Our target is subunit E of NADH-quinone oxidoreductase from Alphaproteobacteria, or possibly a single domain of it, and our binder is a nanobody.

The target sequence: MDAPEGEPDDLKLIKGVGPKLEQTLNALGVWHYAQIASWSEAEVAWVDANLKGFRGRVSRDGWVEQARKLAAGEETEFSKRASKTGMYDK

The starting nanobody: QVQLQESGGGLVQAGDSLRLSCAASGRTSSTDVMGWFRQAPGKEREFVAGILLILRHTHYADFVKGRFTISRDNVKNTVYLQMNSLKPEDTAVYYCAAKVDPLNMDDESLYDYWGQGTQVTVSS

This is the structural model for those sequences.
Amino acid sequence: MDAPEGEPDDLKLIKGVGPKLEQTLNALGVWHYAQIASWSEAEVAWVDANLKGFRGRVSRDGWVEQARKLAAGEETEFSKRASKTGMYDK
Amino acid sequence: QVQLQESGGGLVQAGDSLRLSCAASGRTSSTDVMGWFRQAPGKEREFVAGILLILRHTHYADFVKGRFTISRDNVKNTVYLQMNSLKPEDTAVYYCAAKVDPLNMDDESLYDYWGQGTQVTVSS
Repeated sequence: MDAPEGEPDDLKLIKGVGPKLEQTLNALGVWHYAQIASWSEAEVAWVDANLKGFRGRVSRDGWVEQARKLAAGEETEFSKRASKTGMYDK
Repeated sequence: QVQLQESGGGLVQAGDSLRLSCAASGRTSSTDVMGWFRQAPGKEREFVAGILLILRHTHYADFVKGRFTISRDNVKNTVYLQMNSLKPEDTAVYYCAAKVDPLNMDDESLYDYWGQGTQVTVSS
């Protein structure tokens, strides 16, 4: 599995991605919002089918759109709430 | 149900490059990972490189140190191993392998499908 390019993104700022799912994504070589934001329909379908215990989450929770916003430096409704706690000071 | 055929091996001098190819045929749609392993005479087979086909995530053994690059064709079910700056210690039979599970690319025991191997010989 590749290492992140520079600092890894906090994938948990995507609604539906908890610590365990982030670890799974990292093991698959996914470290950055831009990677998720770039997924084609076929890649989404593959990930949806292959996240054991979390099947269908990419589509259900709209990860690609959330990742696109986060990669552009925008906030989502979910990431705003996480930021208000001070846990995510980026 | 997946057949793998390696090509591109041969005899080269230290410092040379070779490009290995692995063509996959059969029910390739269920294969998640393709990898390269090698076995030198008298040694156990060892992982060289792997690729998660759909996401193009790559993983390399430490001894590779940027000398080898695994890649895939965008259209064909073909994977390549570009081997640069070859050393005599790279002399081995190189095997292409494939598996369903996307994780643990370096675990030989998880690979279900294997090619016949192609000999790479690097003379000093």

Numbering runs sequentially along each chain, rather than by an antibody scheme. The site on the target combines helical residues, including A27, L28, E43 and W46, with loop residues such as M1, D2, G29 and W39.

The nanobody meets it with D32 in CDR1, residues from L52 to T58 in CDR2, and D101 to L103 in CDR3. Every structure and binding outcome here is a computed prediction, not a measurement. Each round mutates the best nanobody so far, which we call the template.

## Round 1: position 59

We begin with H to V at position 59, where the CDR2 histidine only grazes target D2. Computed binding goes up, and V59 enters the template. Valine also just grazes D2, and a salt bridge from binder D101 to target K52 disappears, so the contacts do not explain the gain.

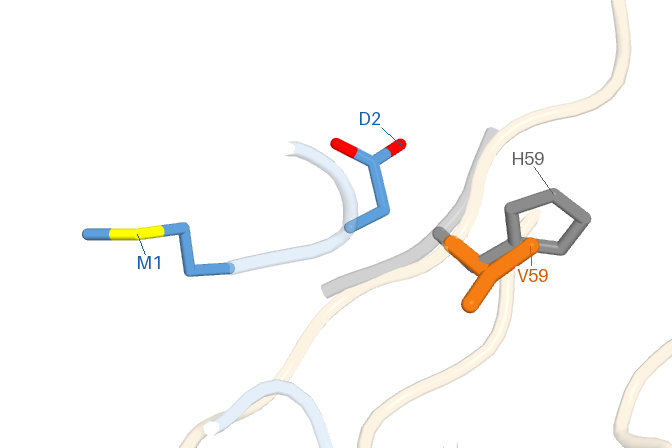
H to V at position 59 near target M1 and D2, with the old side chain gray, the new one orange and target residues blue. Throughout, dashed lines are the polar contacts of just the one model drawn; the text goes by what most predictions agree on, which may be fewer bonds.

## Round 2: position 55

Next is L to D at position 55, a CDR2 leucine resting against target W39, E43 and V47. Predicted affinity falls sharply. No reliable bound structure emerges, but a carboxylate probably suits neither the hydrophobic surface nor the acidic E43.

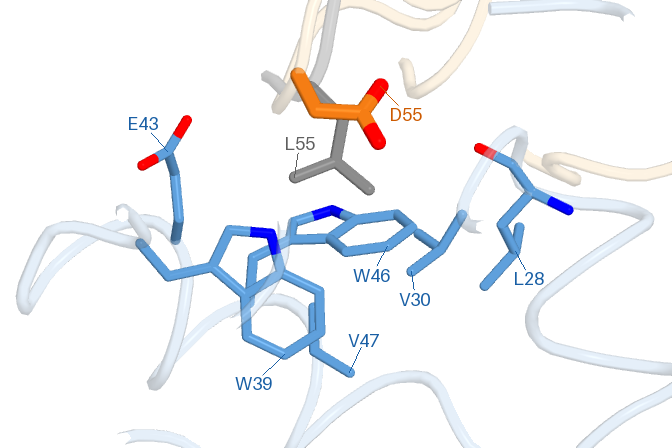
L to D at position 55, overlaid on the template's pose, with target W39, E43 and V47.

## Round 3: positions 32 and 55

Now we pair D to L at position 32 with L to W at position 55. The aspartate touches and hydrogen-bonds to target W46, while the leucine meets target W39, E43 and V47. The modelled interaction gets much weaker, and the nanobody cannot be placed with confidence. Leucine cannot replace the side-chain hydrogen bond, but either mutation could be responsible.

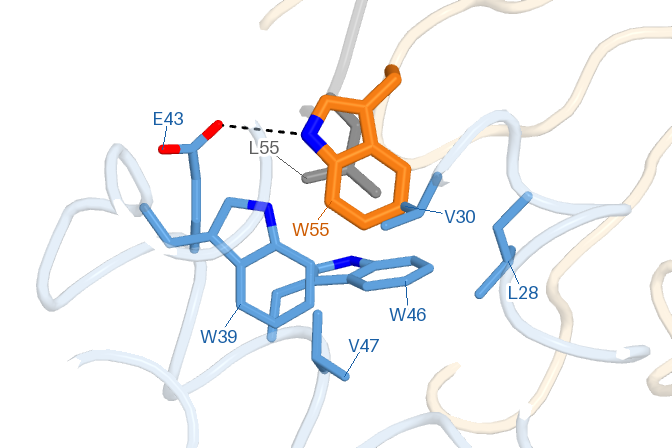
L to W at position 55, with target W39, E43, W46 and V47.

## Round 4: position 55

Take L to H at position 55, again replacing the leucine against target W39, E43 and V47. This variant is expected to be a far weaker binder. Its placement is uncertain; plausibly, a polar ring is a poor substitute for leucine's hydrophobic bulk.

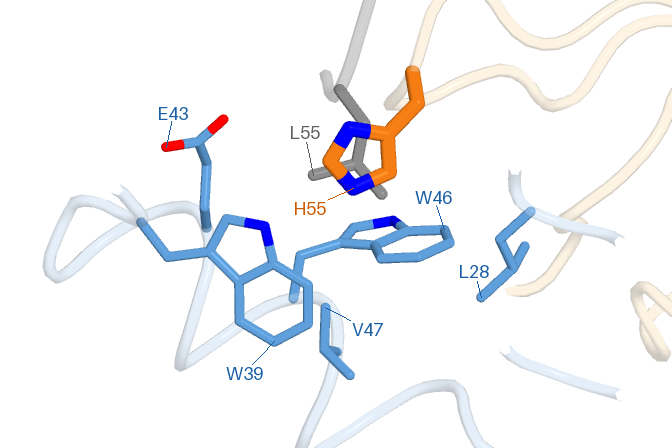
L to H at position 55, with target W39, E43 and V47.

## Round 5: positions 52 and 55

Here L to V at position 52 accompanies L to N at position 55. Binder L52 lies against target L28 and W46, and L55 against target W39, E43 and V47. The pair is computed to be strongly unfavorable, with no dependable structure. Shortening one leucine and making the other polar may both cost hydrophobic contact.

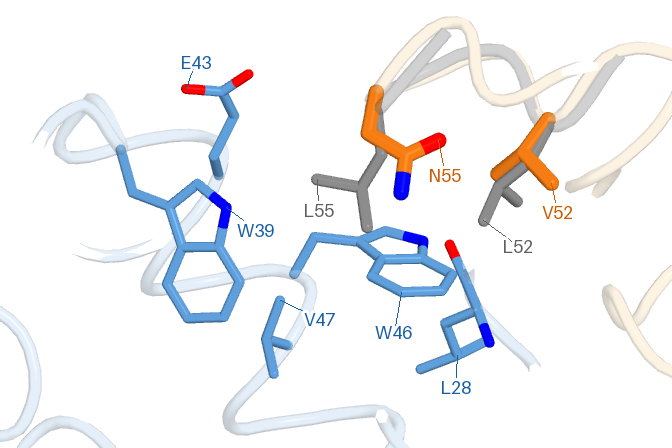
L to V at position 52 and L to N at position 55, overlaid on the template's pose, with target L28, W39 and W46.

## Round 6: position 58

What about T to E at position 58, where threonine only brushes target D2? Predicted affinity is essentially unchanged, and the template keeps threonine. Glutamate scarcely reaches target M1 and D2, which may be why its charge matters little.

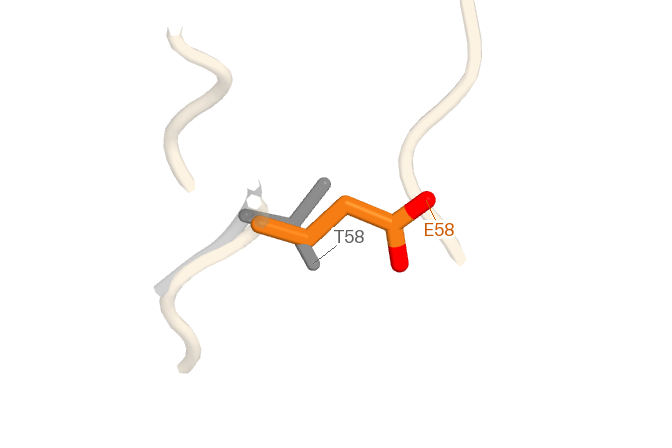
T to E at position 58, with no target residue near enough to draw.

## Round 7: position 101

In CDR3 we have D to E at position 101, whose aspartate now has no steady target contact. The modelled interaction gets stronger, and we carry E101 forward. Glutamate restores the salt bridge to target K52, probably because its extra methylene gives the same charge more reach.

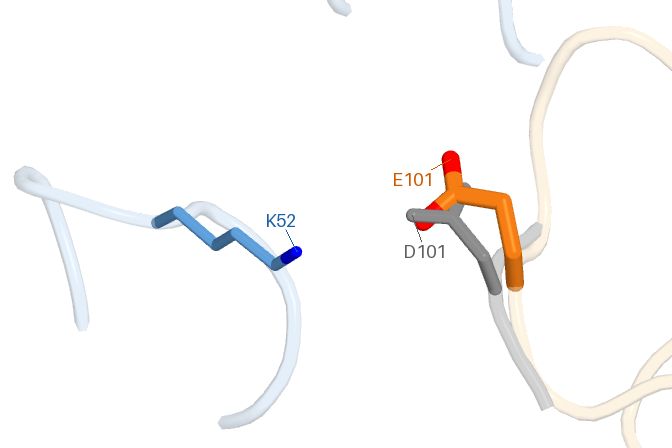
D to E at position 101, with target K52.

## Round 8: position 57

Back in CDR2, H to Y at position 57 replaces a histidine lying against target D2, L28 and G29. Computed binding goes down steeply. Tyrosine keeps G29 but trades the others for target V30, Q35 and a hydrogen bond to W39. The larger ring seems to abandon histidine's niche, and its new contacts do not compensate.

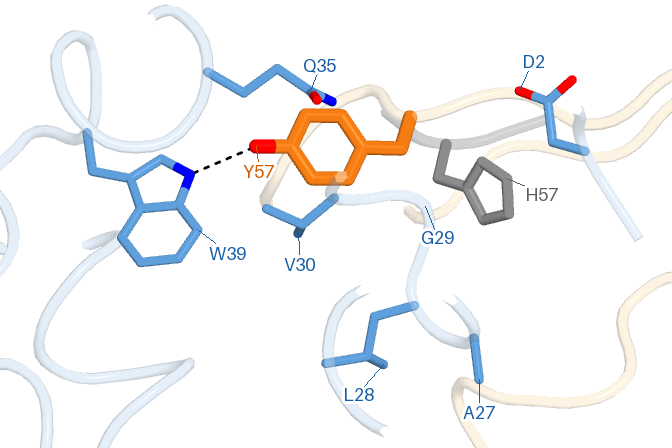
H to Y at position 57, with target D2, L28, G29, V30, Q35 and W39.

## Round 9: positions 54 and 57

Now I to H at position 54 joins H to Y at position 57. The isoleucine touches target E43 and W46; the original histidine touches target D2, L28 and G29. Predicted affinity falls a long way.

H54 touches and hydrogen-bonds to W46 but leaves E43, and Y57 again hydrogen-bonds to target W39. Binder V59 gains contact with D2, while binder D32 loses its hold on W46. The tyrosine is damaging alone, so the share of H54 is unclear.

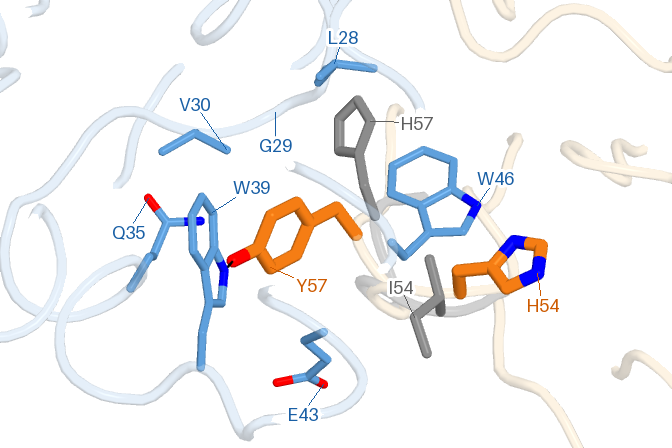
I to H at position 54 and H to Y at position 57, with target G29, W39, E43 and W46.

## Round 10: position 54

Consider I to Y at position 54, the same isoleucine against target E43 and W46. The mutation is computed to be highly unfavorable. Tyrosine retains W46 but loses E43, suggesting that a flat ring fits here less well than a compact, branched chain.

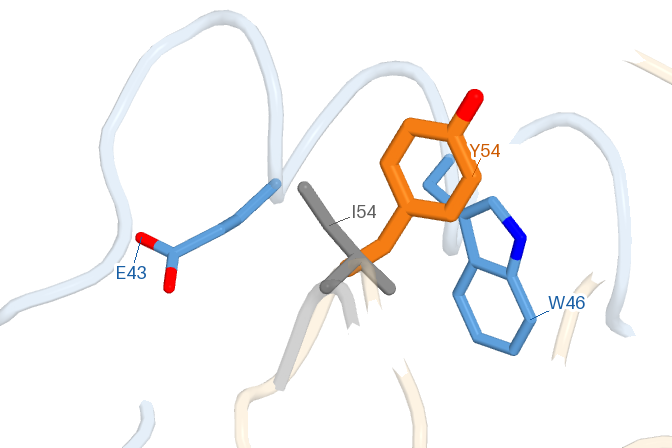
I to Y at position 54, with target E43 and W46.

## Round 11: position 55

This time L to W at position 55 comes alone, replacing a leucine that touches target W39, E43, W46 and V47. Computed binding stays about level, and the template keeps leucine. Tryptophan preserves those contacts, adding target V30 and a hydrogen bond to the backbone of target L28. A large hydrophobe evidently fits, which points to leucine at position 32 as the problem in round 3, although that template differs slightly.

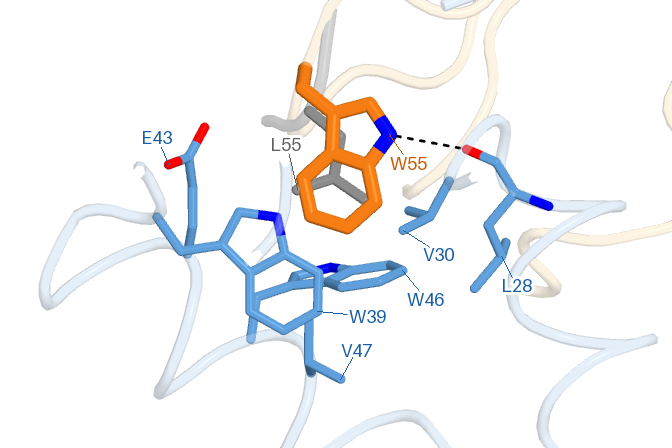
L to W at position 55, with target L28, V30, W39 and W46.

## Round 12: positions 32 and 58

We combine D to N at position 32 with T to R at position 58. The aspartate touches and hydrogen-bonds to target W46, and the threonine skims target D2. Predicted affinity rises, and both mutations join the template.

N32 preserves the W46 interactions, while R58 rests against D2 with a salt bridge and a backbone hydrogen bond. Binder L55 loses target V47. The new charge pair is a plausible reason for the gain, but neither mutation is tested alone.

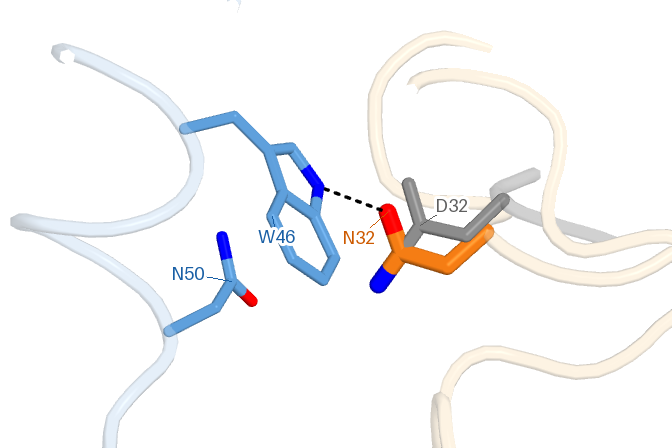
D to N at position 32, with target W46 and N50.

## Round 13: position 55

Next comes L to V at position 55, where leucine now leans on target E43. The modelled interaction gets far weaker, leaving no trustworthy arrangement to inspect. Valine is hydrophobic but shorter, so reach probably matters too.

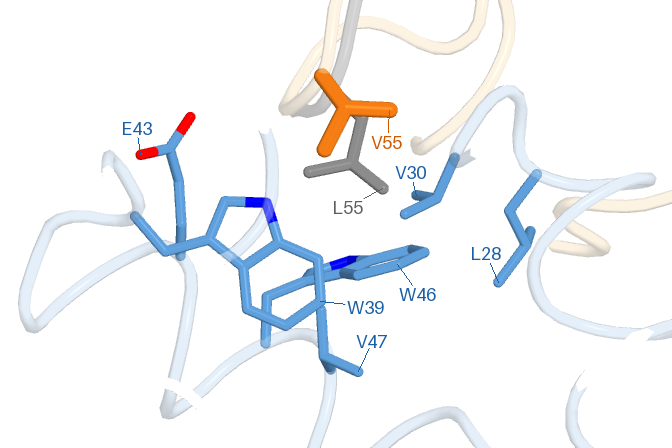
L to V at position 55, with target W39, E43 and W46.

## Round 14: position 57

H to Y at position 57 returns on this template, where histidine hydrogen-bonds to the backbone of target M1 and touches D2, L28 and G29. Computed binding again goes down sharply. Tyrosine shifts toward target V30, Q35 and W39 as before. Binder L55 gains target W46, but I54 loses target E43 and R58 loses its salt bridge, so the disturbance appears to spread along CDR2.

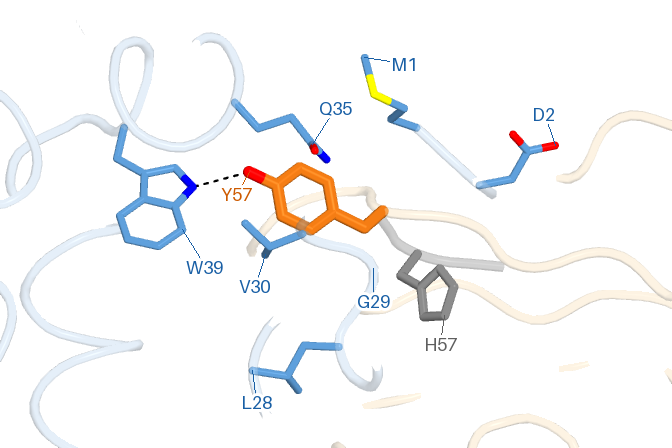
H to Y at position 57, with target M1, D2, G29, Q35 and W39.

## Round 15: positions 52 and 58

Here we make L to S at position 52 and R to H at position 58. The leucine sits against target L28 and W46, and the arginine pairs with target D2. We get what is expected to be a much weaker binder, with no reliable placement. Lost hydrophobic contact, lost charge or both could explain it.

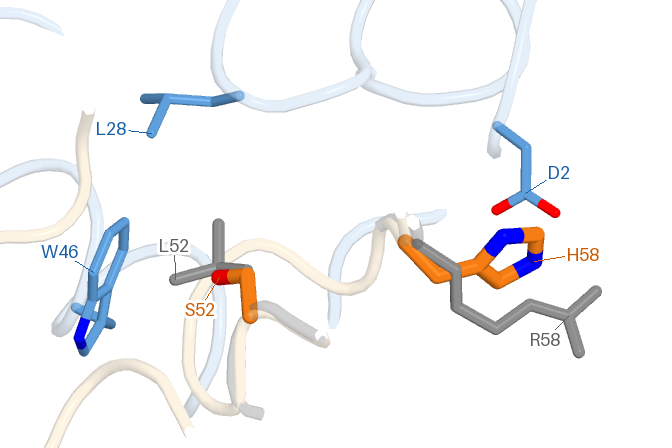
L to S at position 52 and R to H at position 58, overlaid on the template's pose, with target D2, L28 and W46.

## Round 16: position 55

Now take L to P at position 55, replacing the leucine beside target E43. Predicted affinity falls steeply, and the bound geometry is uncertain. Proline lacks leucine's reach and restricts the backbone, so it may also distort the loop.

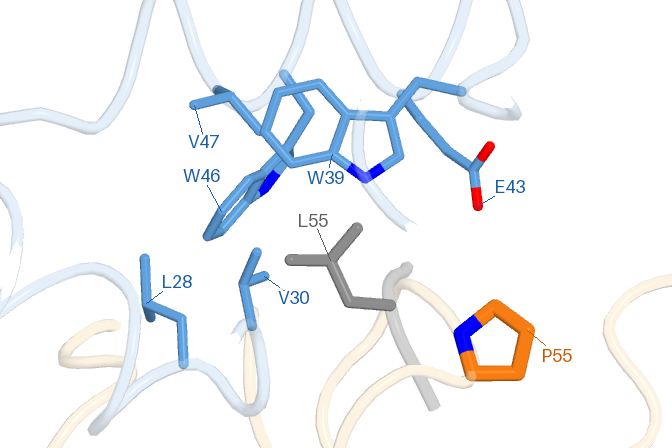
L to P at position 55, overlaid on the template's pose, with target W39, E43 and W46.

## Round 17: position 54

I to L at position 54 exchanges the residue against target E43 and W46 for its isomer. The modelled interaction gets weaker, though less drastically than with tyrosine. Leucine keeps both partners, and binder L55 gains W46, so the contacts offer no clear explanation. Isoleucine's branching may simply fit better.

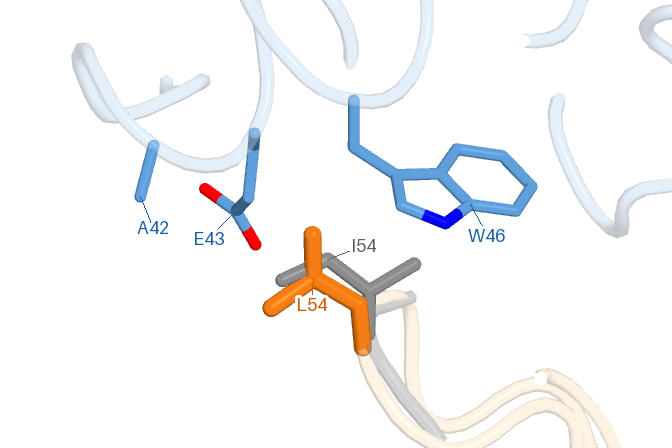
I to L at position 54, with target A42, E43 and W46.

## Round 18: position 52

With L to R at position 52, we change the leucine touching target L28 and W46. This is computed to be very unfavorable. Arginine keeps both contacts and hydrogen-bonds to the target backbone at A27 and L28, while binder L55 gains W46. Burying a charge among hydrophobic residues probably costs more than these additions repay.

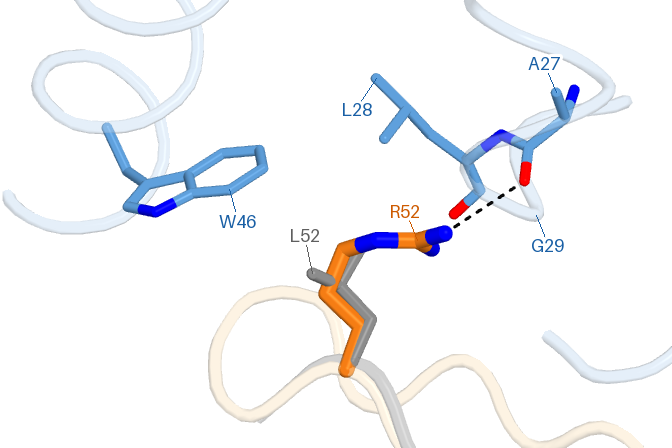
L to R at position 52, with target A27, L28, G29 and W46.

## Round 19: positions 57 and 58

We pair H to N at position 57 with R to H at position 58. H57 hydrogen-bonds to the backbone of target M1 and touches D2, L28 and G29, while R58 bridges to D2. Computed binding goes down by a wide margin.

N57 keeps M1 and G29 but loses D2 and L28, and H58 hardly reaches D2. Binder L55 gains target W39. A looser grip around D2 is a likely cause, though we cannot separate the mutations.

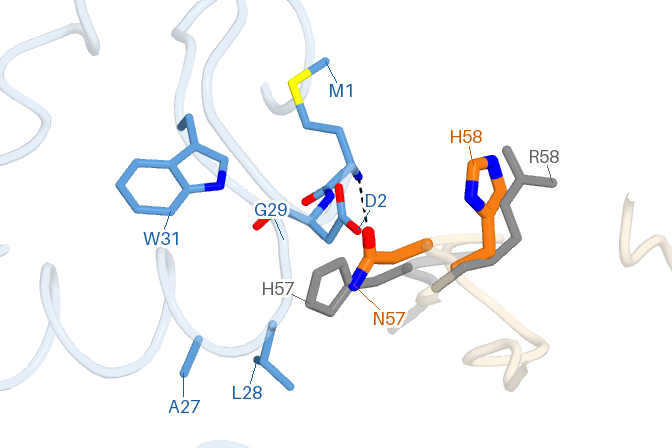
H to N at position 57 and R to H at position 58, with target M1, D2, L28 and G29.

## What this target wants

The best design is the template from round 12, carrying N32, R58, V59 and E101. It is expected to be a much stronger binder than the start, and its predicted interface is moderately confident.

Its sequence: QVQLQESGGGLVQAGDSLRLSCAASGRTSSTNVMGWFRQAPGKEREFVAGILLILRHRVYADFVKGRFTISRDNVKNTVYLQMNSLKPEDTAVYYCAAKVEPLNMDDESLYDYWGQGTQVTVSS

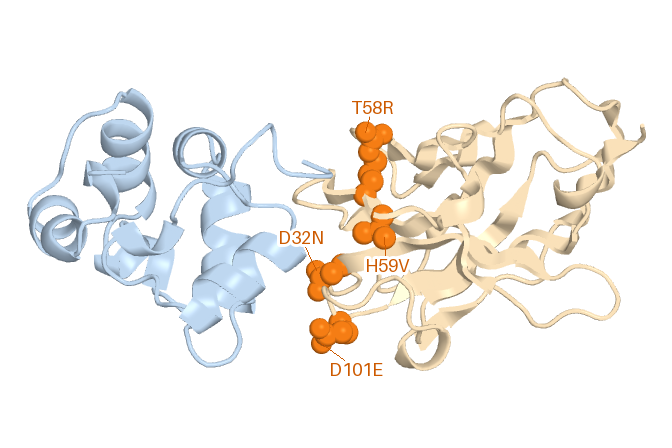
The final complex, with the target pale blue, the binder pale orange and side chains that differ from the start as orange spheres.

The predictions favor a hydrophobic center over target L28, W46 and the side of E43. In the binder, that means leucine at 52, isoleucine at 54 and a sufficiently long hydrophobe, leucine or tryptophan, at 55. Binder P102 and L103 also cover this surface, though neither is varied.

Around that center, they favor histidine at 57 against target M1, D2, L28 and G29, a small hydrogen-bonding residue at 32 for target W46, and arginine at 58 for target D2, with N32 and R58 supported only as a pair. Valine at 59 helps for unclear reasons. Glutamate is preferred at 101, although its bridge to target K52 is not among the final contacts.

They disfavor charge at 52, rings at 54, short or polar side chains at 55, tyrosine at 57 and probably leucine at 32. On this surface, an added hydrogen bond is not predicted to make up for a side chain that fits poorly.